# Tuning an antibody against PqqD

The target was pyrroloquinoline quinone biosynthesis protein PqqD, from the FCB group of bacteria.

Target sequence: MEKLEYAKGVVFRREPAGGILFNIDTGDLQVTEGVAFGICDMIDSGKNRAEILSELKKHYPEEQGLEQDLDDFIKELKEKGALV

Starting antibody Fv, with VH and VL each numbered sequentially: VH: EVKLVESGGGLVKPGGSLKLSCAASGFSLDWYAMSWIRQTPEKRLEWVATIGPGDGGTYYPDSVKGRFTISKDNARNTLYLQMSSLRSGDTALYYCTRGFNISKGMDVWGQGTTVTVSS VL: DVLMTQTPLSLPVSLGDQASISCRSSQSLLFFGTINLLEWYLQKPGQSPKLLIYKASNRASGVPDRFSGSGSGTDFTLKISRVEAEDLGVYYCFQGLHYPATFGSGTKLEIK

Computed backbone of the complex, before any changes:
Amino acid sequence: MEKLEYAKGVVFRREPAGGILFNIDTGDLQVTEGVAFGICDMIDSGKNRAEILSELKKHYPEEQGLEQDLDDFIKELKEKGALV
Amino acid sequence: EVKLVESGGGLVKPGGSLKLSCAASGFSLDWYAMSWIRQTPEKRLEWVATIGPGDGGTYYPDSVKGRFTISKDNARNTLYLQMSSLRSGDTALYYCTRGFNISKGMDVWGQGTTVTVSS
Amino acid sequence: DVLMTQTPLSLPVSLGDQASISCRSSQSLLFFGTINLLEWYLQKPGQSPKLLIYKASNRASGVPDRFSGSGSGTDFTLKISRVEAEDLGVYYCFQGLHYPATFGSGTKLEIK
């Protein structure tokens, strides 16, 4: 199973209204809510891609394309330098 | 389609209790901050409660703290507001909302359910 | 508690006029020093409030570009470049950065 880790200097903070990815080296800040919050929270908790996909399917049992959506989001985070 | 529908309002005497429900459809409420906002007869909007996404906390103003409890049931995709020790000042139209301040605000509102506290 | 002061309380306009509504907070609404957590809502007659602007200047989905928000820190403005009949209602500013979260008292936009 593919392991997911935040890049060095990237922190996920839980706020009352959602979650924040913050890069302490660049000052970049990304706010998450909904599915993005769920994915980022699970990454922070040490879940791998397969575990995250399983949880997404529990939350959205009738949605199609969840696997592609997860992979697209992971790719986006890697391109922004948030994931290694 | 994303939608919120409140229910459970009614007429109640001071000191009474009431439980409001908010059924969410088109999204999983678990990963959003969810809130109750009320509108008084004078048309003022007041924040009543927020529950954070995931296993996040619950937050209340002092005016309702200890009397109201926000909760959610992820299996039913439903938000609740348990109200007790009701006062005439709690008379309002109660809205359920999705989202809160740090992302895109409260971007979905229900139609509201009316609570009237009267002797 | 953060006091949200809106002016004016009532704003009579003719259709096609520009309208400007002010909101002042008693404390800064800057989050992490850079993000202004100020929102504007419109409640049309007989309807639920609807989000117009978030983070002081971002239009919510479906909001026409004649609406614009500006300001920083404690002073914020909502402008409507050309008022249409569908814009009538009560405008509220809102902050959720400082607990308890608070709304302004509202500005009623009405036709002369």
């Amino acid at each position: 199973m593919e392991k997911l880790e935040y890049a060095k200097g990237v922190v996920f903070r839980r706020e009352p209204a959602g979650g924040i990815l913050f890069n302490i080296d660049t000052g970049d800040l990304q706010v998450t809510e909904g599915v993005a919050f769920g994915i980022c929270d699970m990454i922070d908790s040490g879940k791998n891609r397969a575990e995250i996909l399983s949880e997404l399917k529990k939350h959205y049992p009738e949605e199609q394309g969840l696997e592609q959506d997860l992979d697209d989001f992971i790719k986006e985070l890697k391109e922004k330098g948030a994931l290694v | 389609e994303v939608k919120l529908v409140e229910s459970g309002g009614g007429l109640v005497k001071p000191g009474g209790s009431l439980k409001l429900s908010c059924a969410a459809s088109g999204f999983s409420l678990d990963w959003y901050a969810m809130s109750w906002i009320r509108q008084t007869p004078e048309k003022r909007l007041e924040w009543v409660a927020t529950i954070g996404p995931g296993d996040g906390g619950t937050y209340y103003p002092d005016s309702v703290k200890g009397r109201f409890t926000i909760s959610k049931d992820n299996a039913r995709n439903t938000l609740y507001l348990q109200m007790s020790s009701l006062r005439s000042g709690d008379t309002a139209l109660y809205y359920c909302t999705r989202g809160f301040n740090i992302s895109k605000g409260m971007d979905v509102w229900g139609q509201g359910t009316t609570v009237t506290v009267s002797s | 508690d953060v006091l949200m002061t809106q002016t004016p309380l009532s704003l009579p306009v003719s259709l096609g006029d520009q309208a400007s509504i002010s909101c002042r907070s008693s404390q800064s609404l800057l989050f992490f020093g850079t993000i202004n957590l100020l929102e504007w809502y419109l409640q049309k007659p007989g309807q639920s409030p609807k989000l117009l602007i978030y983070k002081a200047s971002n239009r919510a989905s479906g909001v026409p570009d004649r609406f614009s928000g500006s300001g920083s820190g404690t002073d914020f403005t909502l402008k409507i470049s050309r008022v249409e009949a569908e814009d009538l209602g009560v405008y509220y500013c809102f902050q959720g950065l400082h607990y308890p979260a608070t709304f302004g008292s509202g500005t009623k936009l009405e036709i002369k």

Every structure and binding effect described here was inferred by computation, and none was observed in an experiment.

## Round 1: VL F31A

The change VL F31A was disfavored by the calculation. In the starting design, this CDR-L1 phenylalanine lay against E15 and I20 on the target's strands. With only a methyl group in its place, the antibody had no reliable docking position, suggesting that the ring helped hold the complex together. The starting design remained the best so far.

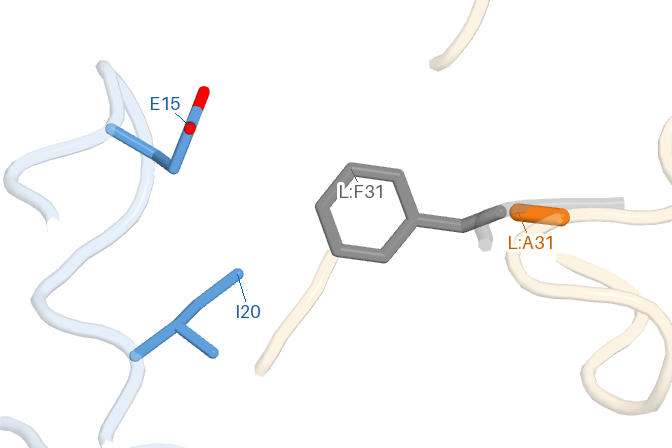
VL F31A beside target E15 and I20, with the old side chain in gray, the new one in orange and target residues in blue. Throughout, dashed lines are the polar contacts of just the one model drawn; the text goes by what most predictions agree on, which may be fewer bonds.

## Round 2: VL I35Y

With VL I35Y, predicted binding was essentially unchanged. The isoleucine, also in CDR-L1, only grazed target L29, whereas tyrosine rested on both L29 and V31. An aromatic ring is a reasonable partner for these hydrophobic strand residues, but the extra contact brought no clear gain, and the change was not kept.

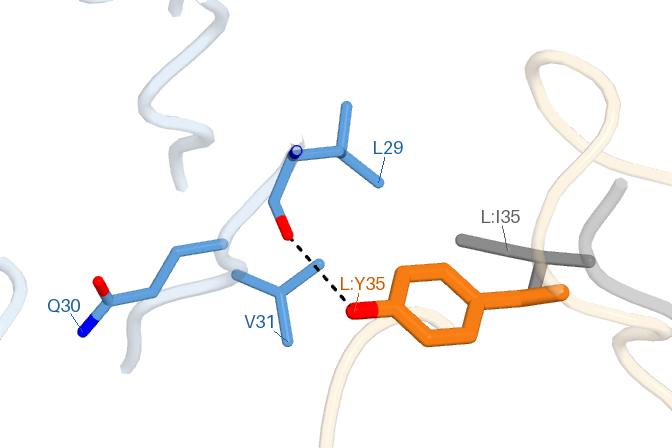
VL I35Y with target L29, Q30 and V31.

## Round 3: VH F100G and N101L, VL F32G and Y99F

Together, VH F100G, VH N101L, VL F32G and VL Y99F were predicted to be very harmful. VH F100 had covered target A17, which VH N101 brushed, while VL F32 had met F22 and L29 and VL Y99 had met P16. The variant could not be placed with confidence and was dropped. Trading two aromatic rings for glycines probably removed packing and loosened the loops, though no single change could be blamed.

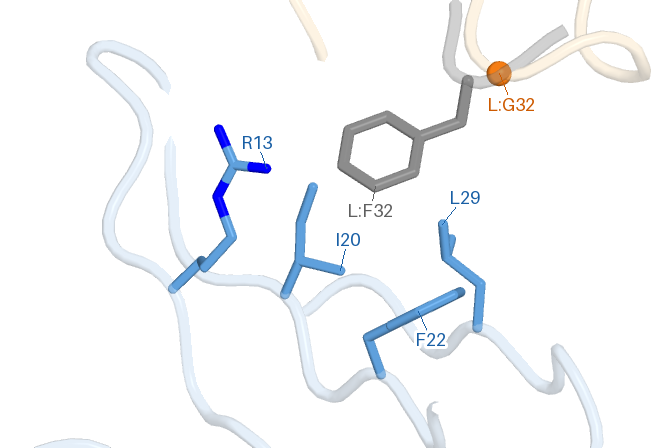
VL F32G, laid onto the earlier design's pose, near target R13, I20, F22 and L29.

## Round 4: VL I35W

The predicted effect of VL I35W was negative. Like tyrosine, tryptophan reached target L29 and V31, and VH I102 picked up a contact with I20. Elsewhere, however, VH S28 lost its packing with target H59, and VH P53 its packing with A17. The larger ring may have nudged the whole antibody out of position. The starting design stayed in place.

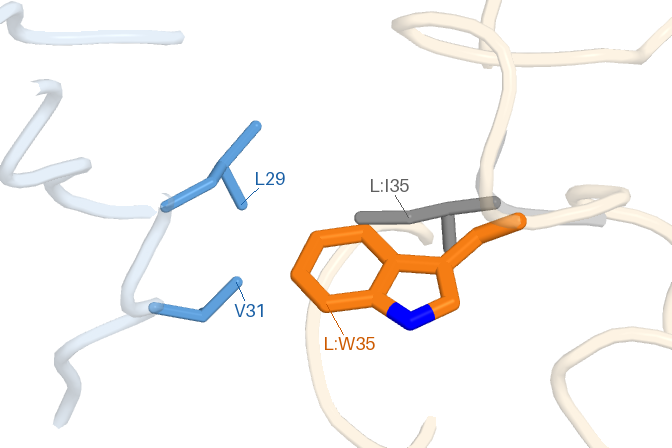
VL I35W against target L29 and V31.

## Round 5: VH D30N

VH D30N was predicted to diminish binding. The CDR-H1 aspartate had formed a hydrogen bond with H59, on a target helix. Asparagine, similar in shape but uncharged, made no lasting contact with the target, and VH S28 also slipped off target Y60. Losing hold of H59 with nothing to compensate was the likely cost, and the change was discarded.

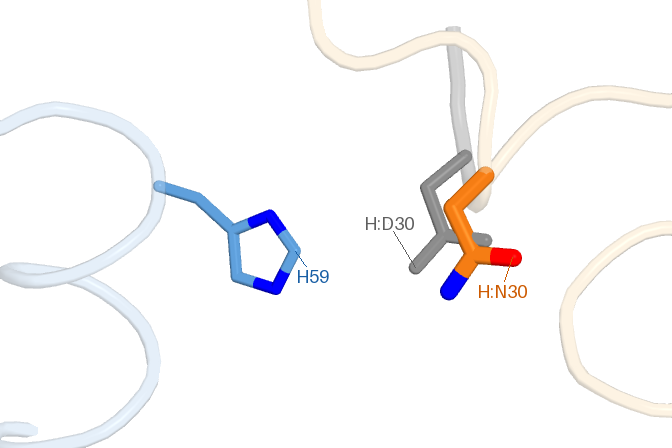
VH D30N next to target H59.

## Round 6: VH A33V, N101Q and K104N, VL F31L

The calculation strongly disfavored the combination of VH A33V, VH N101Q, VH K104N and VL F31L. Beforehand, VH A33 had sat against target A17, VH N101 and K104 had lightly touched A17 and E33 respectively, and VL F31 had covered E15 and I20. Afterward there was no dependable model of the complex. Crowding at A17 and the loss of the VL ring were both plausible causes, but they could not be separated. None of the changes went forward.

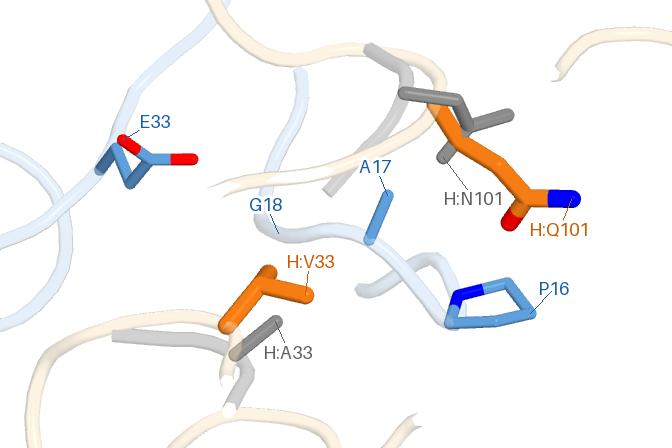
VH N101Q and A33V around target P16, A17, G18 and E33.

## Round 7: VH G54D and I102L, VL F31D and Y99I

Predicted binding was greatly reduced by VH G54D, VH I102L, VL F31D and VL Y99I as a group. VH G54 had skimmed target F37, VH I102 had nestled against A17, G18 and V31, and the VL rings had met E15, I20 and P16. The variant found no convincing fit and was set aside. One suspect was the aspartate at VL 31, which would put a negative charge near target E15, although it was never tried alone.

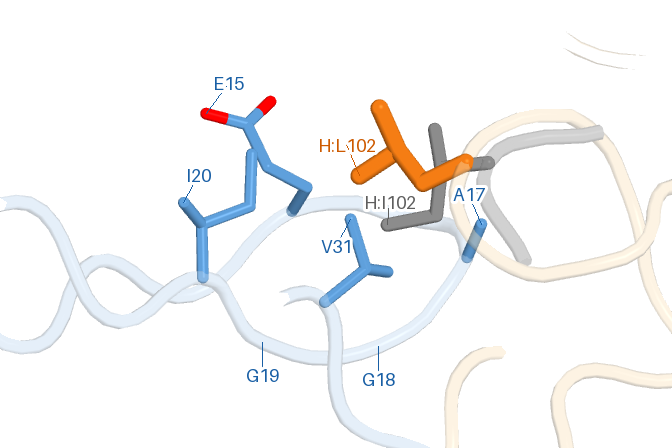
VH I102L among target E15, A17, G18, G19, I20 and V31.

## Round 8: VH Y32S

VH Y32S was predicted to be harmful. This CDR-H1 tyrosine had lain across the target loop residues E33 and G34. Serine kept a hydroxyl group but no steady contact, and VH S28 lost its packing with target H59 as well. Because glycine leaves the backbone exposed, a broad, flat ring probably suited this spot better than a short polar side chain. The tyrosine stayed.

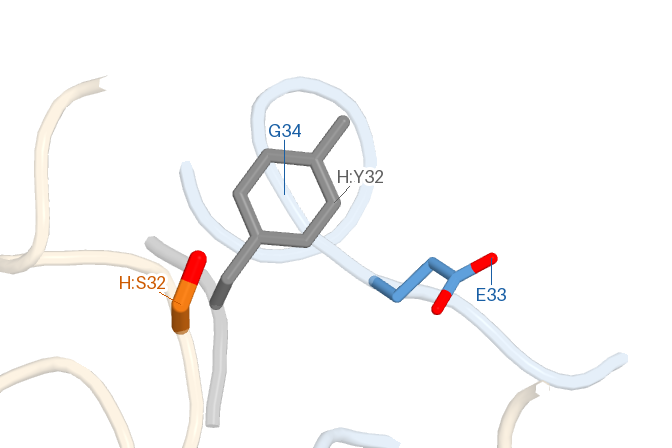
VH Y32S beside target E33 and G34.

## Round 9: VH N101A

For VH N101A, the predicted effect was negative. The CDR-H3 asparagine had made only glancing contact with target A17, yet trimming it left the binding position uncertain. So faint a contact did not explain the result, and the side chain may instead have supported the shape of its own loop. The change was not adopted.

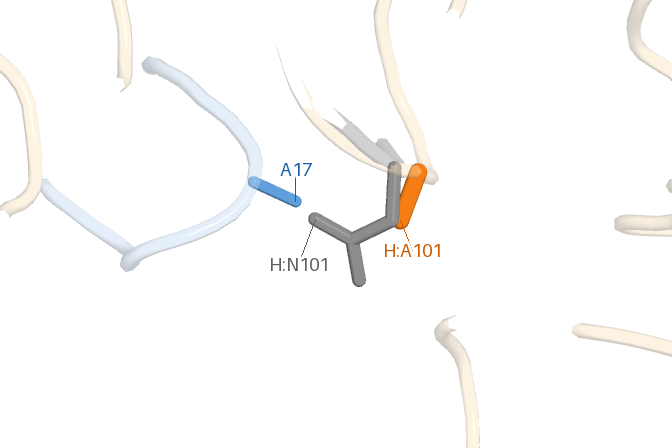
VH N101A near target A17.

## Round 10: VH A33L

VH A33L was predicted to diminish binding sharply. The CDR-H1 alanine had packed directly against A17 in the target's P16–G18 loop, and with leucine no trustworthy complex emerged. There was probably room for little more than a methyl group, which would also fit the result of the set containing VH A33V. The starting design was still the best so far.

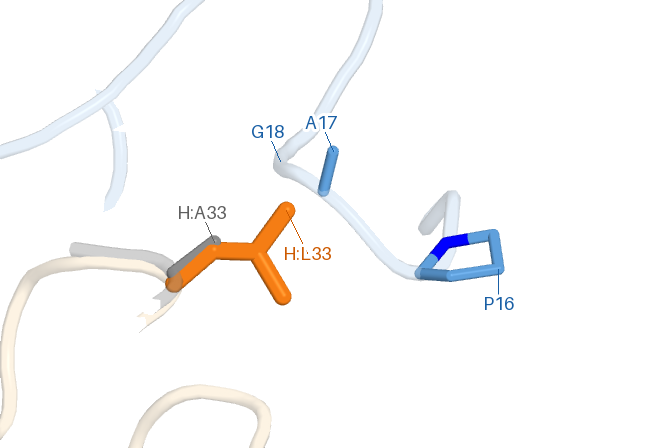
VH A33L, laid onto the earlier design's pose, with target P16, A17 and G18.

## Round 11: VH D30L and K104R, VL I35Y and Y99M

The combination of VH D30L, VH K104R, VL I35Y and VL Y99M was favored by the calculation. VH L30 packed against target H59 in place of the aspartate's hydrogen bond, keeping hold of a residue that asparagine had let go. VH R104, like the lysine before it, only brushed E33. VL Y35 again reached L29 and V31, and the flexible VL M99 took over the contact with P16.

VL I35Y had been neutral alone, so the gain presumably needed at least one of the other changes, though it could not be assigned to any one. All four were carried forward in the new best design so far.

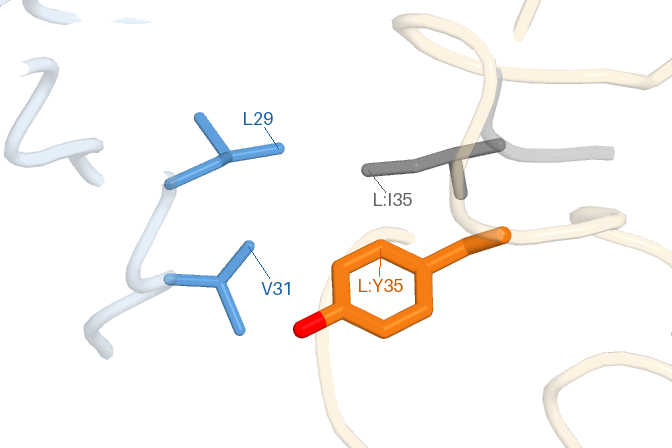
VL I35Y against target L29 and V31.

## Round 12: VH S103F

With VH S103F, predicted binding was much reduced. The CDR-H3 serine had packed against target E33 and formed a hydrogen bond with it. Phenylalanine gave up both interactions and settled on G18, I20 and V31 instead. Those hydrophobic contacts looked reasonable, but the bulky ring may have disturbed the loop's fit while abandoning a polar partner. The round 11 design stood.

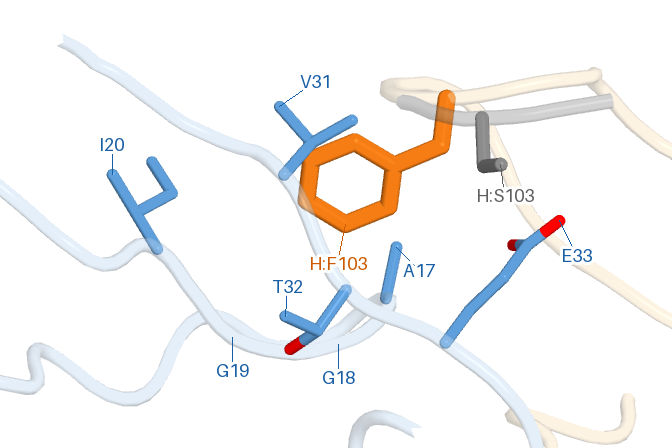
VH S103F with target A17, G18, G19, I20, V31, T32 and E33.

## Round 13: VL F32Y

VL F32Y was predicted to boost binding. In the best design so far, this CDR-L1 phenylalanine lay on target I20, F22 and L29. Tyrosine preserved that packing and added a hydrogen bond to target R13, while neighboring VL F31 gained contact with L29. The hydroxyl probably helped by reaching a polar partner at the edge of the hydrophobic patch without sacrificing the ring. This became the best design so far.

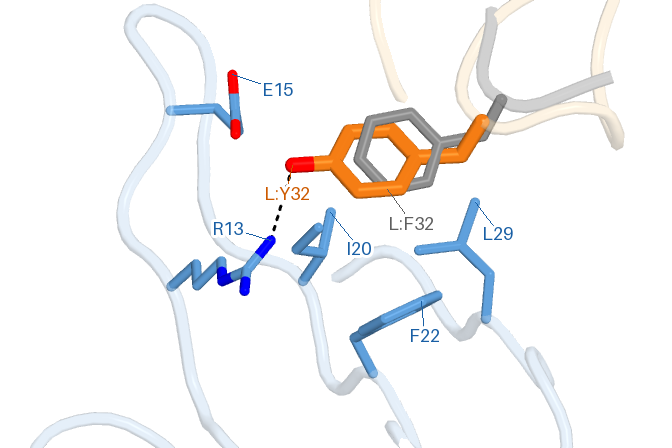
VL F32Y among target R13, E15, I20, F22 and L29.

## Round 14: VH W31Y, Y59L, G99R and S103Y

Made together, VH W31Y, Y59L, G99R and S103Y had a strongly negative predicted effect. VH W31 had formed a backbone-to-backbone hydrogen bond with target G34 and packed against G34, V35, F37, G38, M42, L56, H59 and Y60. VH Y59 had rested on P16, and VH S103 on E33, which VH G99 just grazed.

No credible binding position remained, and the set was rejected. Shrinking such a well-surrounded tryptophan could have been costly, but so could another ring at VH 103 or either remaining change.

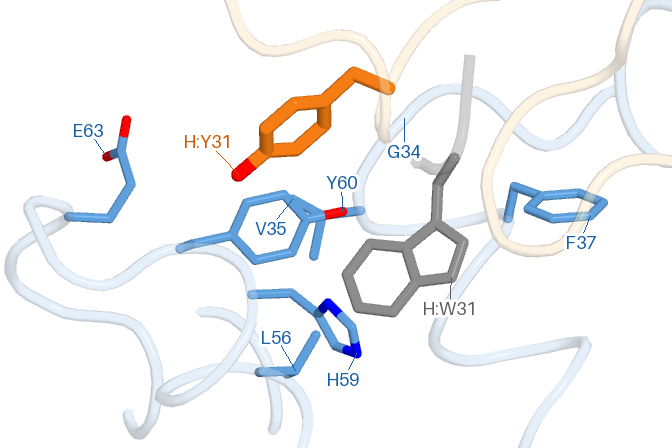
VH W31Y with target G34, V35, F37, L56, H59, Y60 and E63.

## Round 15: VH I102H

The calculation disfavored VH I102H. Histidine kept the isoleucine's contacts with target A17 and G18, and VH F100 gained one with P16. However, packing was lost between VH Y32 and target E33, VH P53 and A17, and VL F31 and L29. The flat, more polar ring seemed to fit this nonpolar loop differently enough to unsettle both chains. The round 13 design was retained.

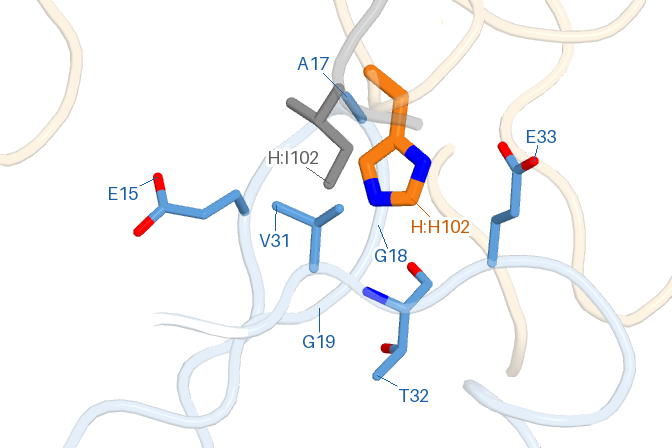
VH I102H near target E15, A17, G18, G19, V31, T32 and E33.

## Round 16: VH N101Y

VH N101Y was predicted to be helpful. Where asparagine had hardly reached target A17, tyrosine packed against it. Nearby, VH I102 regained contact with V31, and VH R104 formed a backbone hydrogen bond with E33. Given the opposite result with alanine, the larger side chain may have both covered the target loop and steadied CDR-H3. The change was kept.

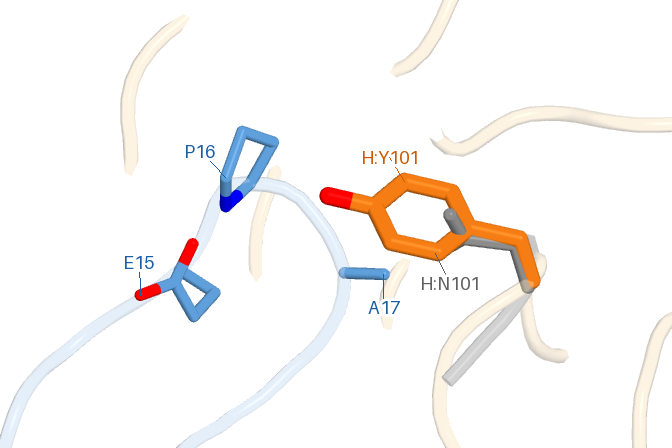
VH N101Y beside target E15, P16 and A17.

## What this target wants from a binder

The round 16 design was the best overall, combining VH D30L, N101Y and K104R with VL F32Y, I35Y and Y99M. Its predicted binding was far better than that of the starting design, and its interface was modelled with confidence.

Final sequence: VH: EVKLVESGGGLVKPGGSLKLSCAASGFSLLWYAMSWIRQTPEKRLEWVATIGPGDGGTYYPDSVKGRFTISKDNARNTLYLQMSSLRSGDTALYYCTRGFYISRGMDVWGQGTTVTVSS VL: DVLMTQTPLSLPVSLGDQASISCRSSQSLLFYGTYNLLEWYLQKPGQSPKLLIYKASNRASGVPDRFSGSGSGTDFTLKISRVEAEDLGVYYCFQGLHMPATFGSGTKLEIK

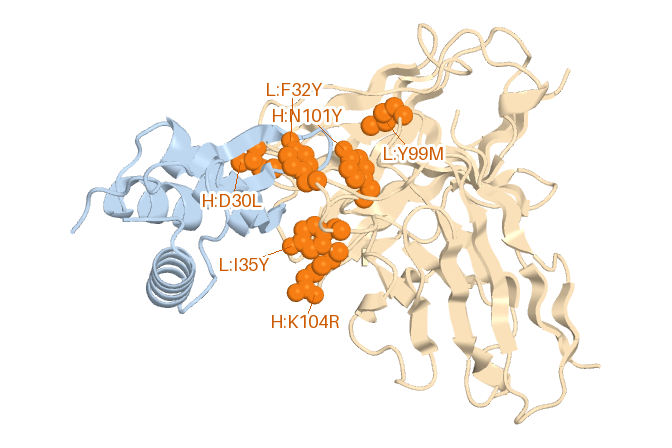
The final complex, with the target in pale blue, the binder in pale orange and the side chains that differ from the start as orange spheres.

On the target's helices, the predictions favored designs with tryptophan at VH 31, though it was never changed alone, and a residue at VH 30 that engaged H59 by packing or hydrogen bonding. Beside target E33 and G34, they favored the ring of VH Y32 and the small, polar VH S103.

Around the target's P16–G18 loop, they favored a close, largely nonpolar fit: tiny VH A33, aromatic VH Y101 and aliphatic VH I102, accompanied by VH P53, Y59 and F100 and VL M99. On the strands, they favored rings at VL 31 and 32, with tyrosine at VL 32 to reach target R13. Tyrosine at VL 35 was tolerated.

The calculations argued against bulk at VH 33 and 103, tryptophan at VL 35, asparagine at VH 30 and histidine at VH 102, and against trimming VL 31, VH 32 or VH 101. New contacts alone were not enough: the single changes the predictions favored added an interaction while preserving the packing around it.